# Nanobody design against serine acetyltransferase

The target was serine acetyltransferase from *Enterococcus faecium*.

Target sequence: MINDMEVTKLMALRNRYALNIVDNCTRKIAKILGCCIGKGAQIGNSVEFVHNSVGTVIHSDTILEDGVKVYQNVTCG

Starting nanobody, numbered sequentially along the chain: QVQLQESGGGSVQAGGSLRLSCVASGSISSILAMDWYRQAPGKQRELVAGILSFGPPVYGDFVKGRFTISRDNAKNTVYLQMDSLKPEDTAVYYCAALAAEYPYDYYDYWGHGTQVTVSS

Backbone model:
């Protein structure tokens, strides 16, 4: 169960519930996995975080449309 | 594919209790979360409770400690214990699951719903 946690899966859960506790938990776990996602970032439903987008920073004002792929060491802001 | 079947709905007096059950079958290893939603006539569907693959259960604001979601992994069943029921809780209650489908697509699966009616 926990071993299946990927940033892509975390963001799917974040979008499904749209609750502050889920938003905070999913972003915290993503940060532990190496992908820093700002609180206000808008992530599309089909965004793929390739290799957990390790080293990536997505600022709070970022909008990622459906179908975008985010690779490693990306800075959005 | 995931199939969900709800049971346990019915009629009860205000202040009473009901326990809803949802049995999952099919590709159950792909499930990331299982939830209960409800929809009253003329209203939008709203989250009641959810069990995610991480963290504690989540609840809609209106629940206020009256409902408890739990899971029996051996039976692939999720329960909703509903206590201190109010007429406002009258709705069709749906079991839902979010599942990861290959290649990294995510799908919602829904049960057919079970009616809960709370009389004054």
């Amino acid at each position: 169960m926990i071993n299946d946690m990927e940033v892509t899966k975390l963001m799917a859960l974040r979008n499904r519930y749209a609750l502050n506790i889920v938003d905070n938990c999913t972003r915290k776990i993503a940060k532990i996995l190496g992908c820093c996602i700002g609180k206000g970032a808008q992530i599309g439903n089909s965004v793929e975080f390739v290799h957990n987008s390790v080293g990536t920073v997505i600022h709070s004002d970022t909008i990622l449309e459906d179908g975008v792929k985010v690779y490693q060491n990306v800075t959005c802001g | 594919q995931v199939q969900l079947q709800e049971s346990g709905g019915g009629s009860v007096q205000a202040g009473g209790s009901l326990r809803l059950s949802c049995v999952a079958s099919g590709s159950i290893s792909s499930i990331l979360a299982m939830d209960w939603y409800r929809q009253a006539p003329g209203k939008q569907r709203e989250l009641v409770a959810g069990i995610l693959s991480f963290g504690p259960p989540v609840y809609g604001d209106f629940v206020k400690g009256r409902f408890t979601i739990s899971r029996d992994n051996a039976k692939n069943t999720v329960y909703l214990q509903m206590d201190s029921l109010k007429p406002e809780d009258t709705a069709v209650y749906y079991c839902a699951a979010l599942a990861a489908e290959y290649p990294y697509d995510y799908y919602d699966y829904w049960g057919h719903g079970t009616q809960v009616t709370v009389s004054s």

Every structure and effect on binding described here came from computation rather than experiment.

## Around target Lys9 and Arg16

The nanobody mutant Leu32→Glu + Leu98→Asp scored below the starting design, which remained the reference. Leu32 in CDR1 had rested against target Lys9, and Leu98 in CDR3 against target Leu13 and Arg16. Acids might seem natural partners for lysine and arginine, but the mutant could not be placed reliably on the target. Losing nonpolar contact may have been costly, although neither mutation was tested alone.

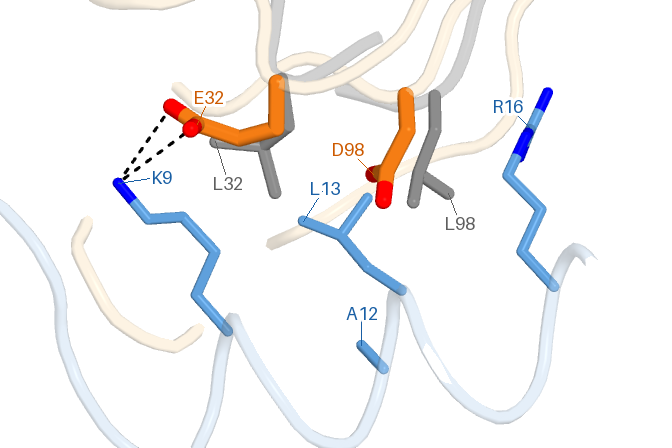
Leu32→Glu + Leu98→Asp near target Lys9, Ala12, Leu13 and Arg16, with old side chains gray, new ones orange and target residues blue. In every panel, a dashed line is a polar contact in that particular model; only those that persist from model to model count as bonds in the text.

With Leu32→Ile + Asp108→Glu, predicted binding was essentially unchanged, and the reference stood. Ile32 met target Leu13 instead of Lys9, while Glu108 in CDR3 kept the salt bridge to target Arg16. Both mutations preserved side-chain character, which probably explained the tolerance.

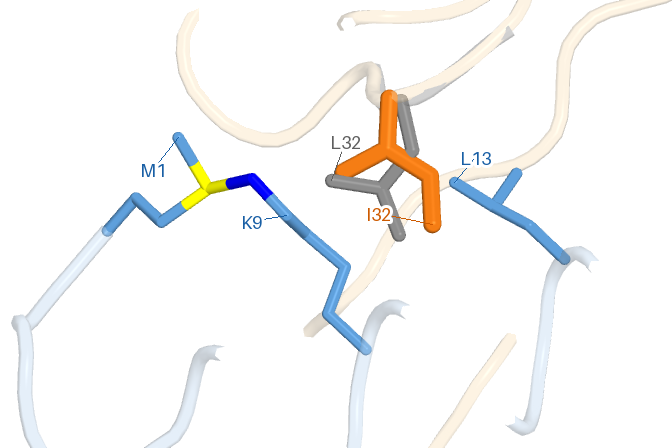
Leu32→Ile near target Met1, Lys9 and Leu13.

## CDR2 and the target's helical surface

Ser53→Phe scored about level with the reference and was not kept. The small CDR2 serine had only grazed target Met5 and Leu13. The mutant's placement was uncertain, so no contacts could be assigned to the new ring.

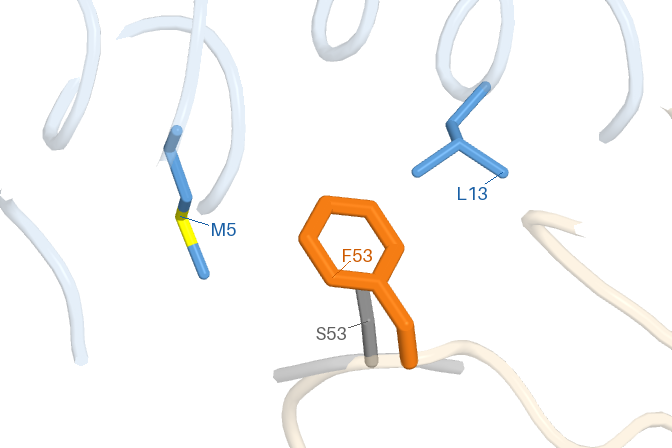
Ser53→Phe near target Met5 and Leu13.

Ser53→Tyr + Pro56→Phe was predicted to improve binding greatly and became the reference. Tyr53 lay against target Glu6, Lys9 and Leu13 and hydrogen-bonded to Glu6. Where Pro56 had made no stable contact, Phe56 reached target Ile21 and Cys25. Neighboring binder residues Leu52 and Phe54 gave up some contacts, but the two new rings apparently more than compensated. This mutant alone could not apportion the gain between them.

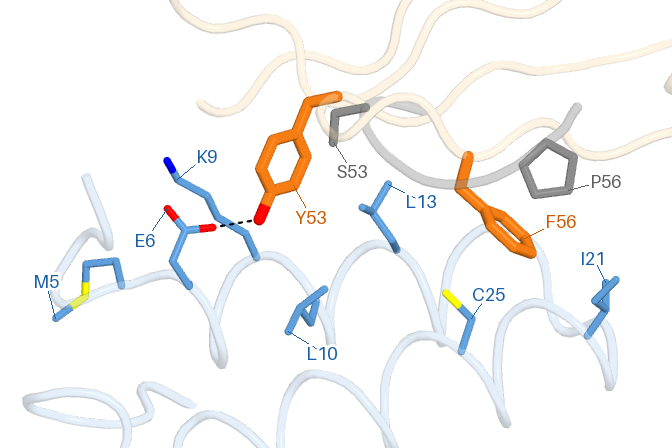
Ser53→Tyr + Pro56→Phe near target Met5, Glu6, Lys9, Leu10, Leu13, Ile21 and Cys25.

Leu32→Arg was expected to reduce affinity and was discarded. In the new reference, Leu32 touched both Lys9 and Leu13 of the target. Arginine lost the Leu13 contact and brought its positive charge close to that of Lys9. These changes probably outweighed the hydrogen bonds gained elsewhere, to target Arg16 and Ser46.

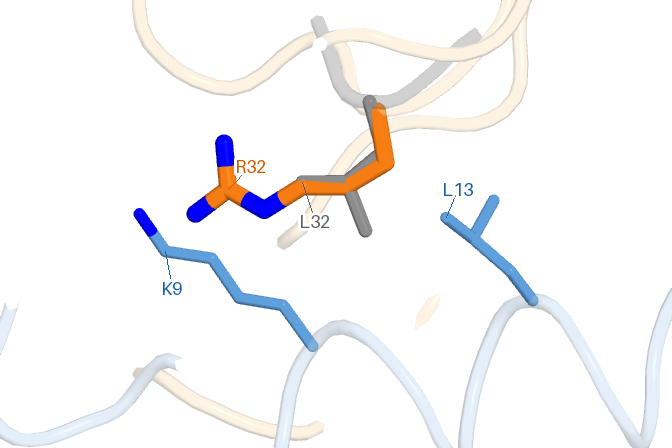
Leu32→Arg near target Lys9 and Leu13.

Asp108→Asn was predicted to be tolerated, without displacing the reference. The salt bridge to target Arg16 became a hydrogen bond from a neutral amide, suggesting that a polar partner sufficed here even without a charge.

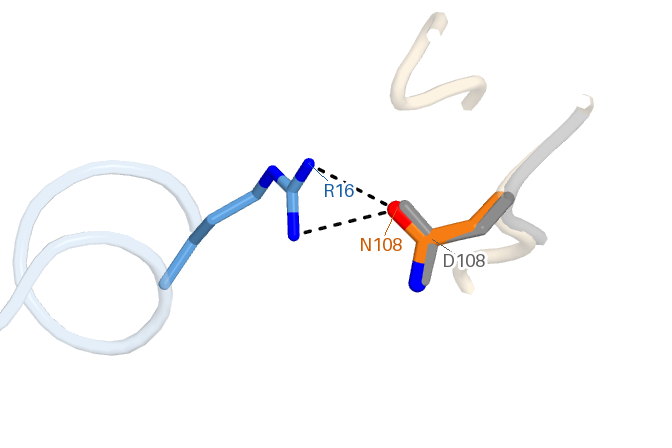
Asp108→Asn beside target Arg16.

Tyr53→Thr scored far below the reference. The short threonine merely brushed target Met5, losing the hydrogen bond to Glu6 and the contacts along Glu6, Lys9 and Leu13. Because Phe56 was still present, this comparison isolated the value of Tyr53, which was retained. Its combination of a long reach and a polar tip seemed to suit this partly charged surface.

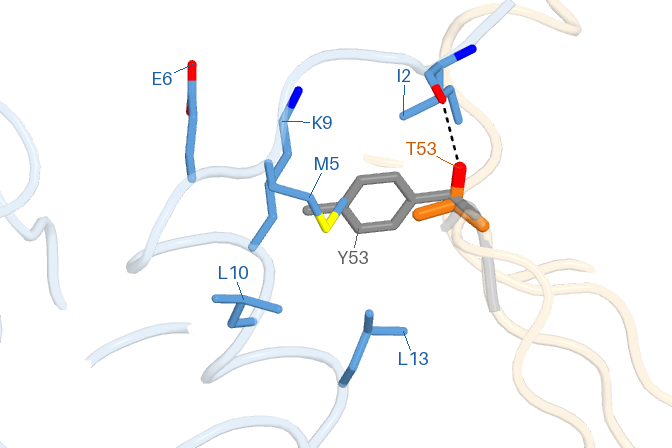
Tyr53→Thr near target Ile2, Met5, Glu6, Lys9, Leu10 and Leu13.

Predicted binding was improved by Leu52→Phe, and this mutant became the reference. The larger CDR2 side chain kept the leucine's contacts with target Leu13 and Tyr17 and also reached Val22, plausibly filling this hydrophobic patch more completely. Elsewhere, framework residue Tyr37 gained a hydrogen bond to target Arg16, while binder Leu47 and Val58 lost contact with Tyr17.

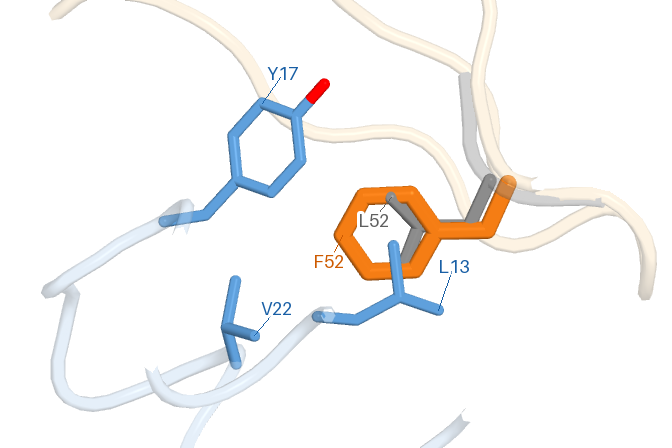
Leu52→Phe near target Leu13, Tyr17 and Val22.

Phe56→Thr was predicted to impair binding and was not carried forward. The ring had spanned target Ile21 and Cys25, whereas threonine only skimmed Cys25. A small polar side chain seemed poorly matched to this nonpolar surface.

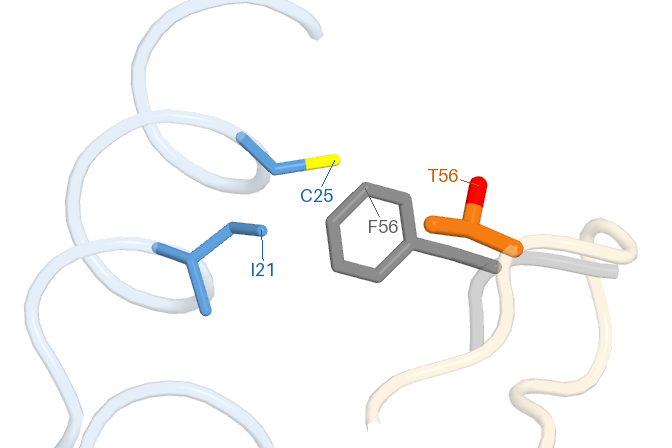
Phe56→Thr near target Ile21 and Cys25.

Phe56→Val + Tyr102→Gly was predicted to be severely damaging, so the reference was kept. Valine touched target Cys25 but missed Ile21, and binder Phe54 lost its own contact with Cys25. Position 102 in CDR3 had no persistent target contact before or after. The shorter reach at 56 fitted the threonine result, but glycine may also have loosened CDR3, and the two effects could not be separated.

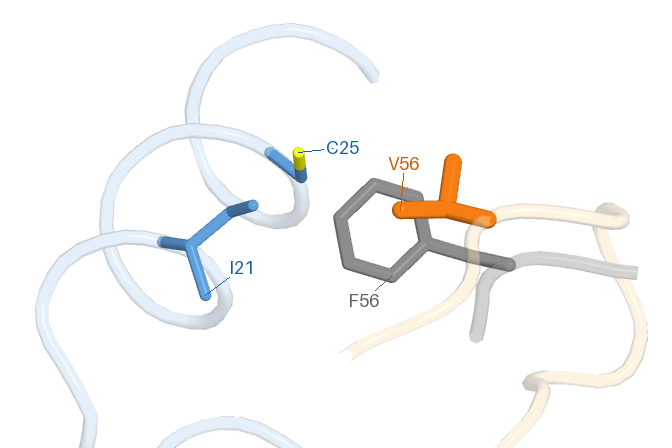
Phe56→Val near target Ile21 and Cys25.

## Around target Tyr17 and the CDR3 contacts

Phe52→His + Tyr106→Trp scored well below the reference, by a large margin, and was dropped. Phe52 had sat among target Leu13, Tyr17 and Val22, and Tyr106 in CDR3 against target Ala12. The mutant had no dependable modelled position. A polar histidine in the hydrophobic patch, a bulkier ring at 106, or both could have been responsible.

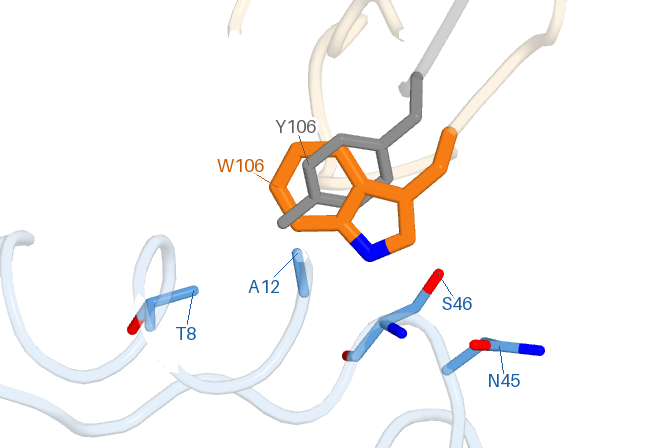
Tyr106→Trp near target Thr8, Ala12, Asn45 and Ser46.

Asp35→Tyr was expected to reduce affinity sharply and was also set aside. The CDR1 aspartate had lain against Tyr17, in a target loop, and hydrogen-bonded to it. No reliable arrangement emerged for the mutant, but a large ring plausibly both crowded the site and disrupted that bond.

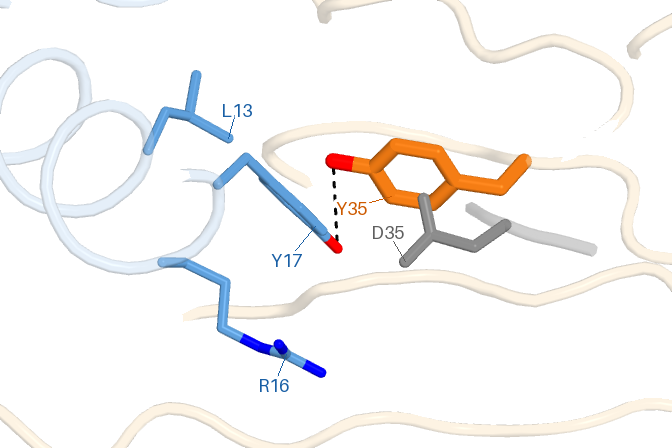
Asp35→Tyr near target Leu13, Arg16 and Tyr17.

Val58→Pro left predicted binding about the same and was not adopted. The CDR2 valine had made only glancing contact with target Leu19 and Val22. Proline settled against Val22, and binder Phe56 and Leu47 gained contacts with Val22 and Tyr17, respectively. The added contacts brought no evident benefit.

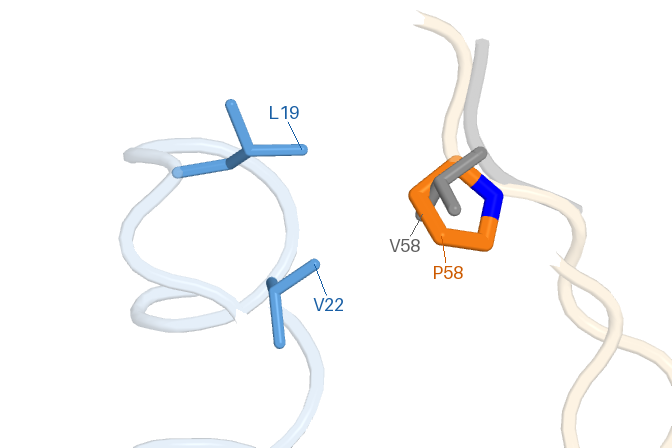
Val58→Pro near target Leu19 and Val22.

Tyr104→Ser was predicted to be tolerated, and the reference stayed. The CDR3 tyrosine had touched target loop residues Ser46 and Glu48, with a hydrogen bond to Glu48. Serine lost Glu48 but formed backbone-mediated hydrogen bonds with Ser46, which also bonded to binder Asp105. One set of polar contacts may have replaced another.

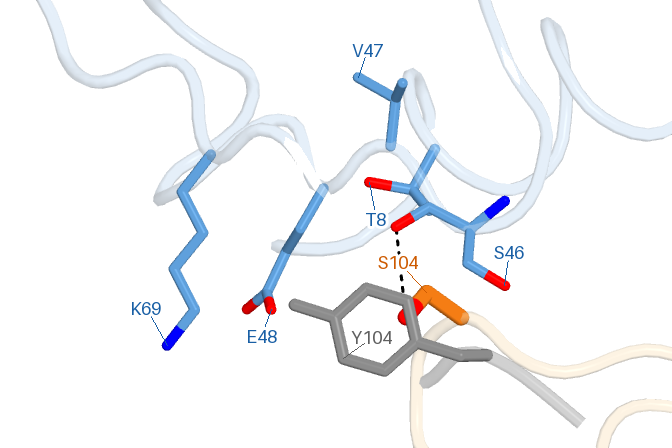
Tyr104→Ser near target Thr8, Ser46, Val47, Glu48 and Lys69.

For Ala33→Ile, predicted binding was greatly reduced, and alanine was retained. Its methyl group in CDR1 had fitted against target Tyr17. The mutant could not be positioned with confidence, so the cause was uncertain, but there may have been no room for a larger, branched side chain.

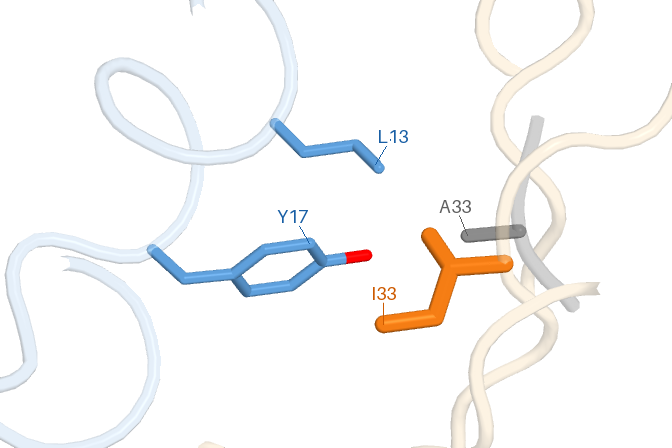
Ala33→Ile near target Leu13 and Tyr17.

Tyr104→His scored much like the reference and did not replace it. Histidine still touched target Ser46 and Glu48 but lacked the hydrogen bond to Glu48. Together with the serine mutant, this suggested that the bond was dispensable.

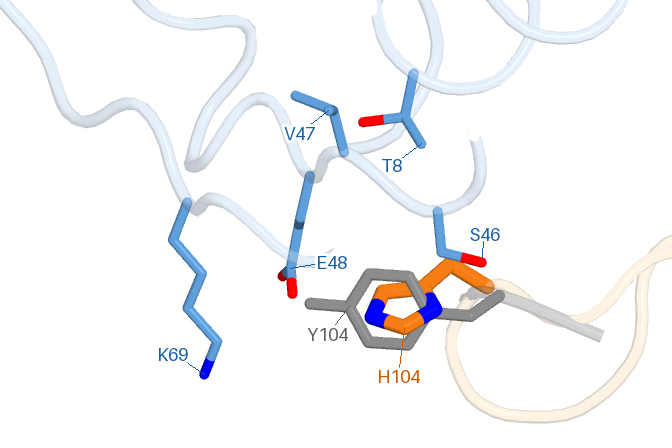
Tyr104→His near target Thr8, Ser46, Val47, Glu48 and Lys69.

Leu98→Phe was expected to enhance affinity and became the reference. In the preceding reference, Leu98 had contacted only target Arg16. Phenylalanine extended across Ala12, Leu13 and Arg16, and binder Leu32 regained contact with Leu13. The broad ring probably covered more of the helix's nonpolar surface while still lying along the arginine.

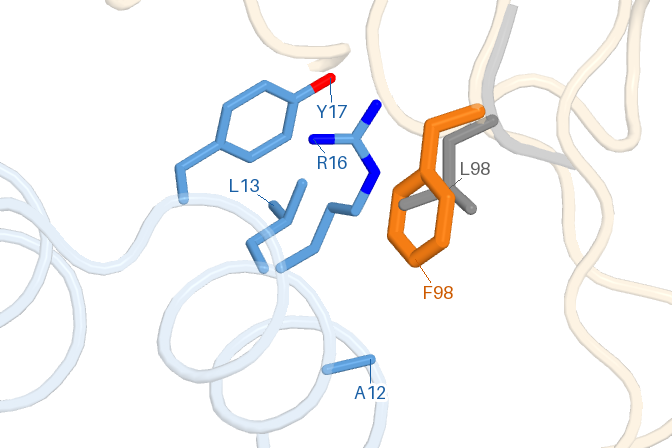
Leu98→Phe near target Ala12, Leu13, Arg16 and Tyr17.

## The interface as a whole

The best design combined Leu52→Phe + Ser53→Tyr + Pro56→Phe + Leu98→Phe. It scored far above the starting nanobody, and its interface was modelled with confidence.

Final nanobody sequence: QVQLQESGGGSVQAGGSLRLSCVASGSISSILAMDWYRQAPGKQRELVAGIFYFGFPVYGDFVKGRFTISRDNAKNTVYLQMDSLKPEDTAVYYCAAFAAEYPYDYYDYWGHGTQVTVSS

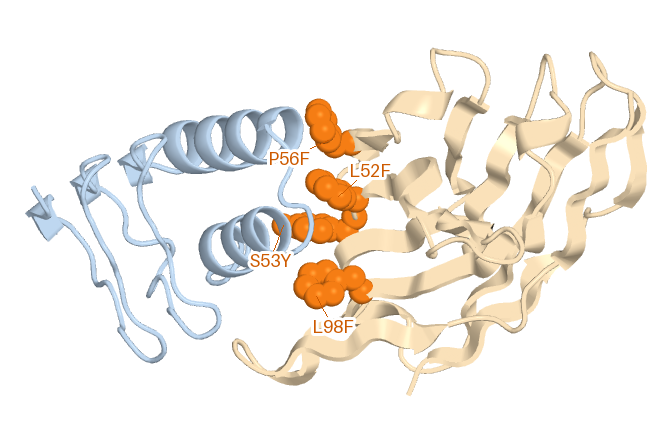
The whole final complex, with the target pale blue, the nanobody pale orange and side chains that differ from the start as orange spheres.

The predictions favored aromatic coverage of the target's helical surface. Binder Phe52 and Phe98 shared target Leu13, with Phe52 extending to Tyr17 and Val22, and Phe98 to Ala12 and Arg16. Binder Tyr53 lay along Lys9 and Leu13 and hydrogen-bonded to Glu6, while Phe56 covered Ile21 and Cys25. Binder Phe54 met Leu10, Cys25 and Ile29, and Tyr106 met Ala12, although neither was tested alone.

Beside target Tyr17, the predictions favored small side chains: alanine at binder position 33 and a hydrogen-bonding aspartate at 35. Position 32 suited an aliphatic residue near target Lys9 and Leu13. Position 108 accepted an acid or an amide facing target Arg16, and positions 58 and 104 tolerated the substitutions tried.

The changes to avoid, by these predictions, were bulk at 33 or 35, short side chains at 53 or 56, positive charge at 32, and the paired replacement of nonpolar residues at 32 and 98 with acids.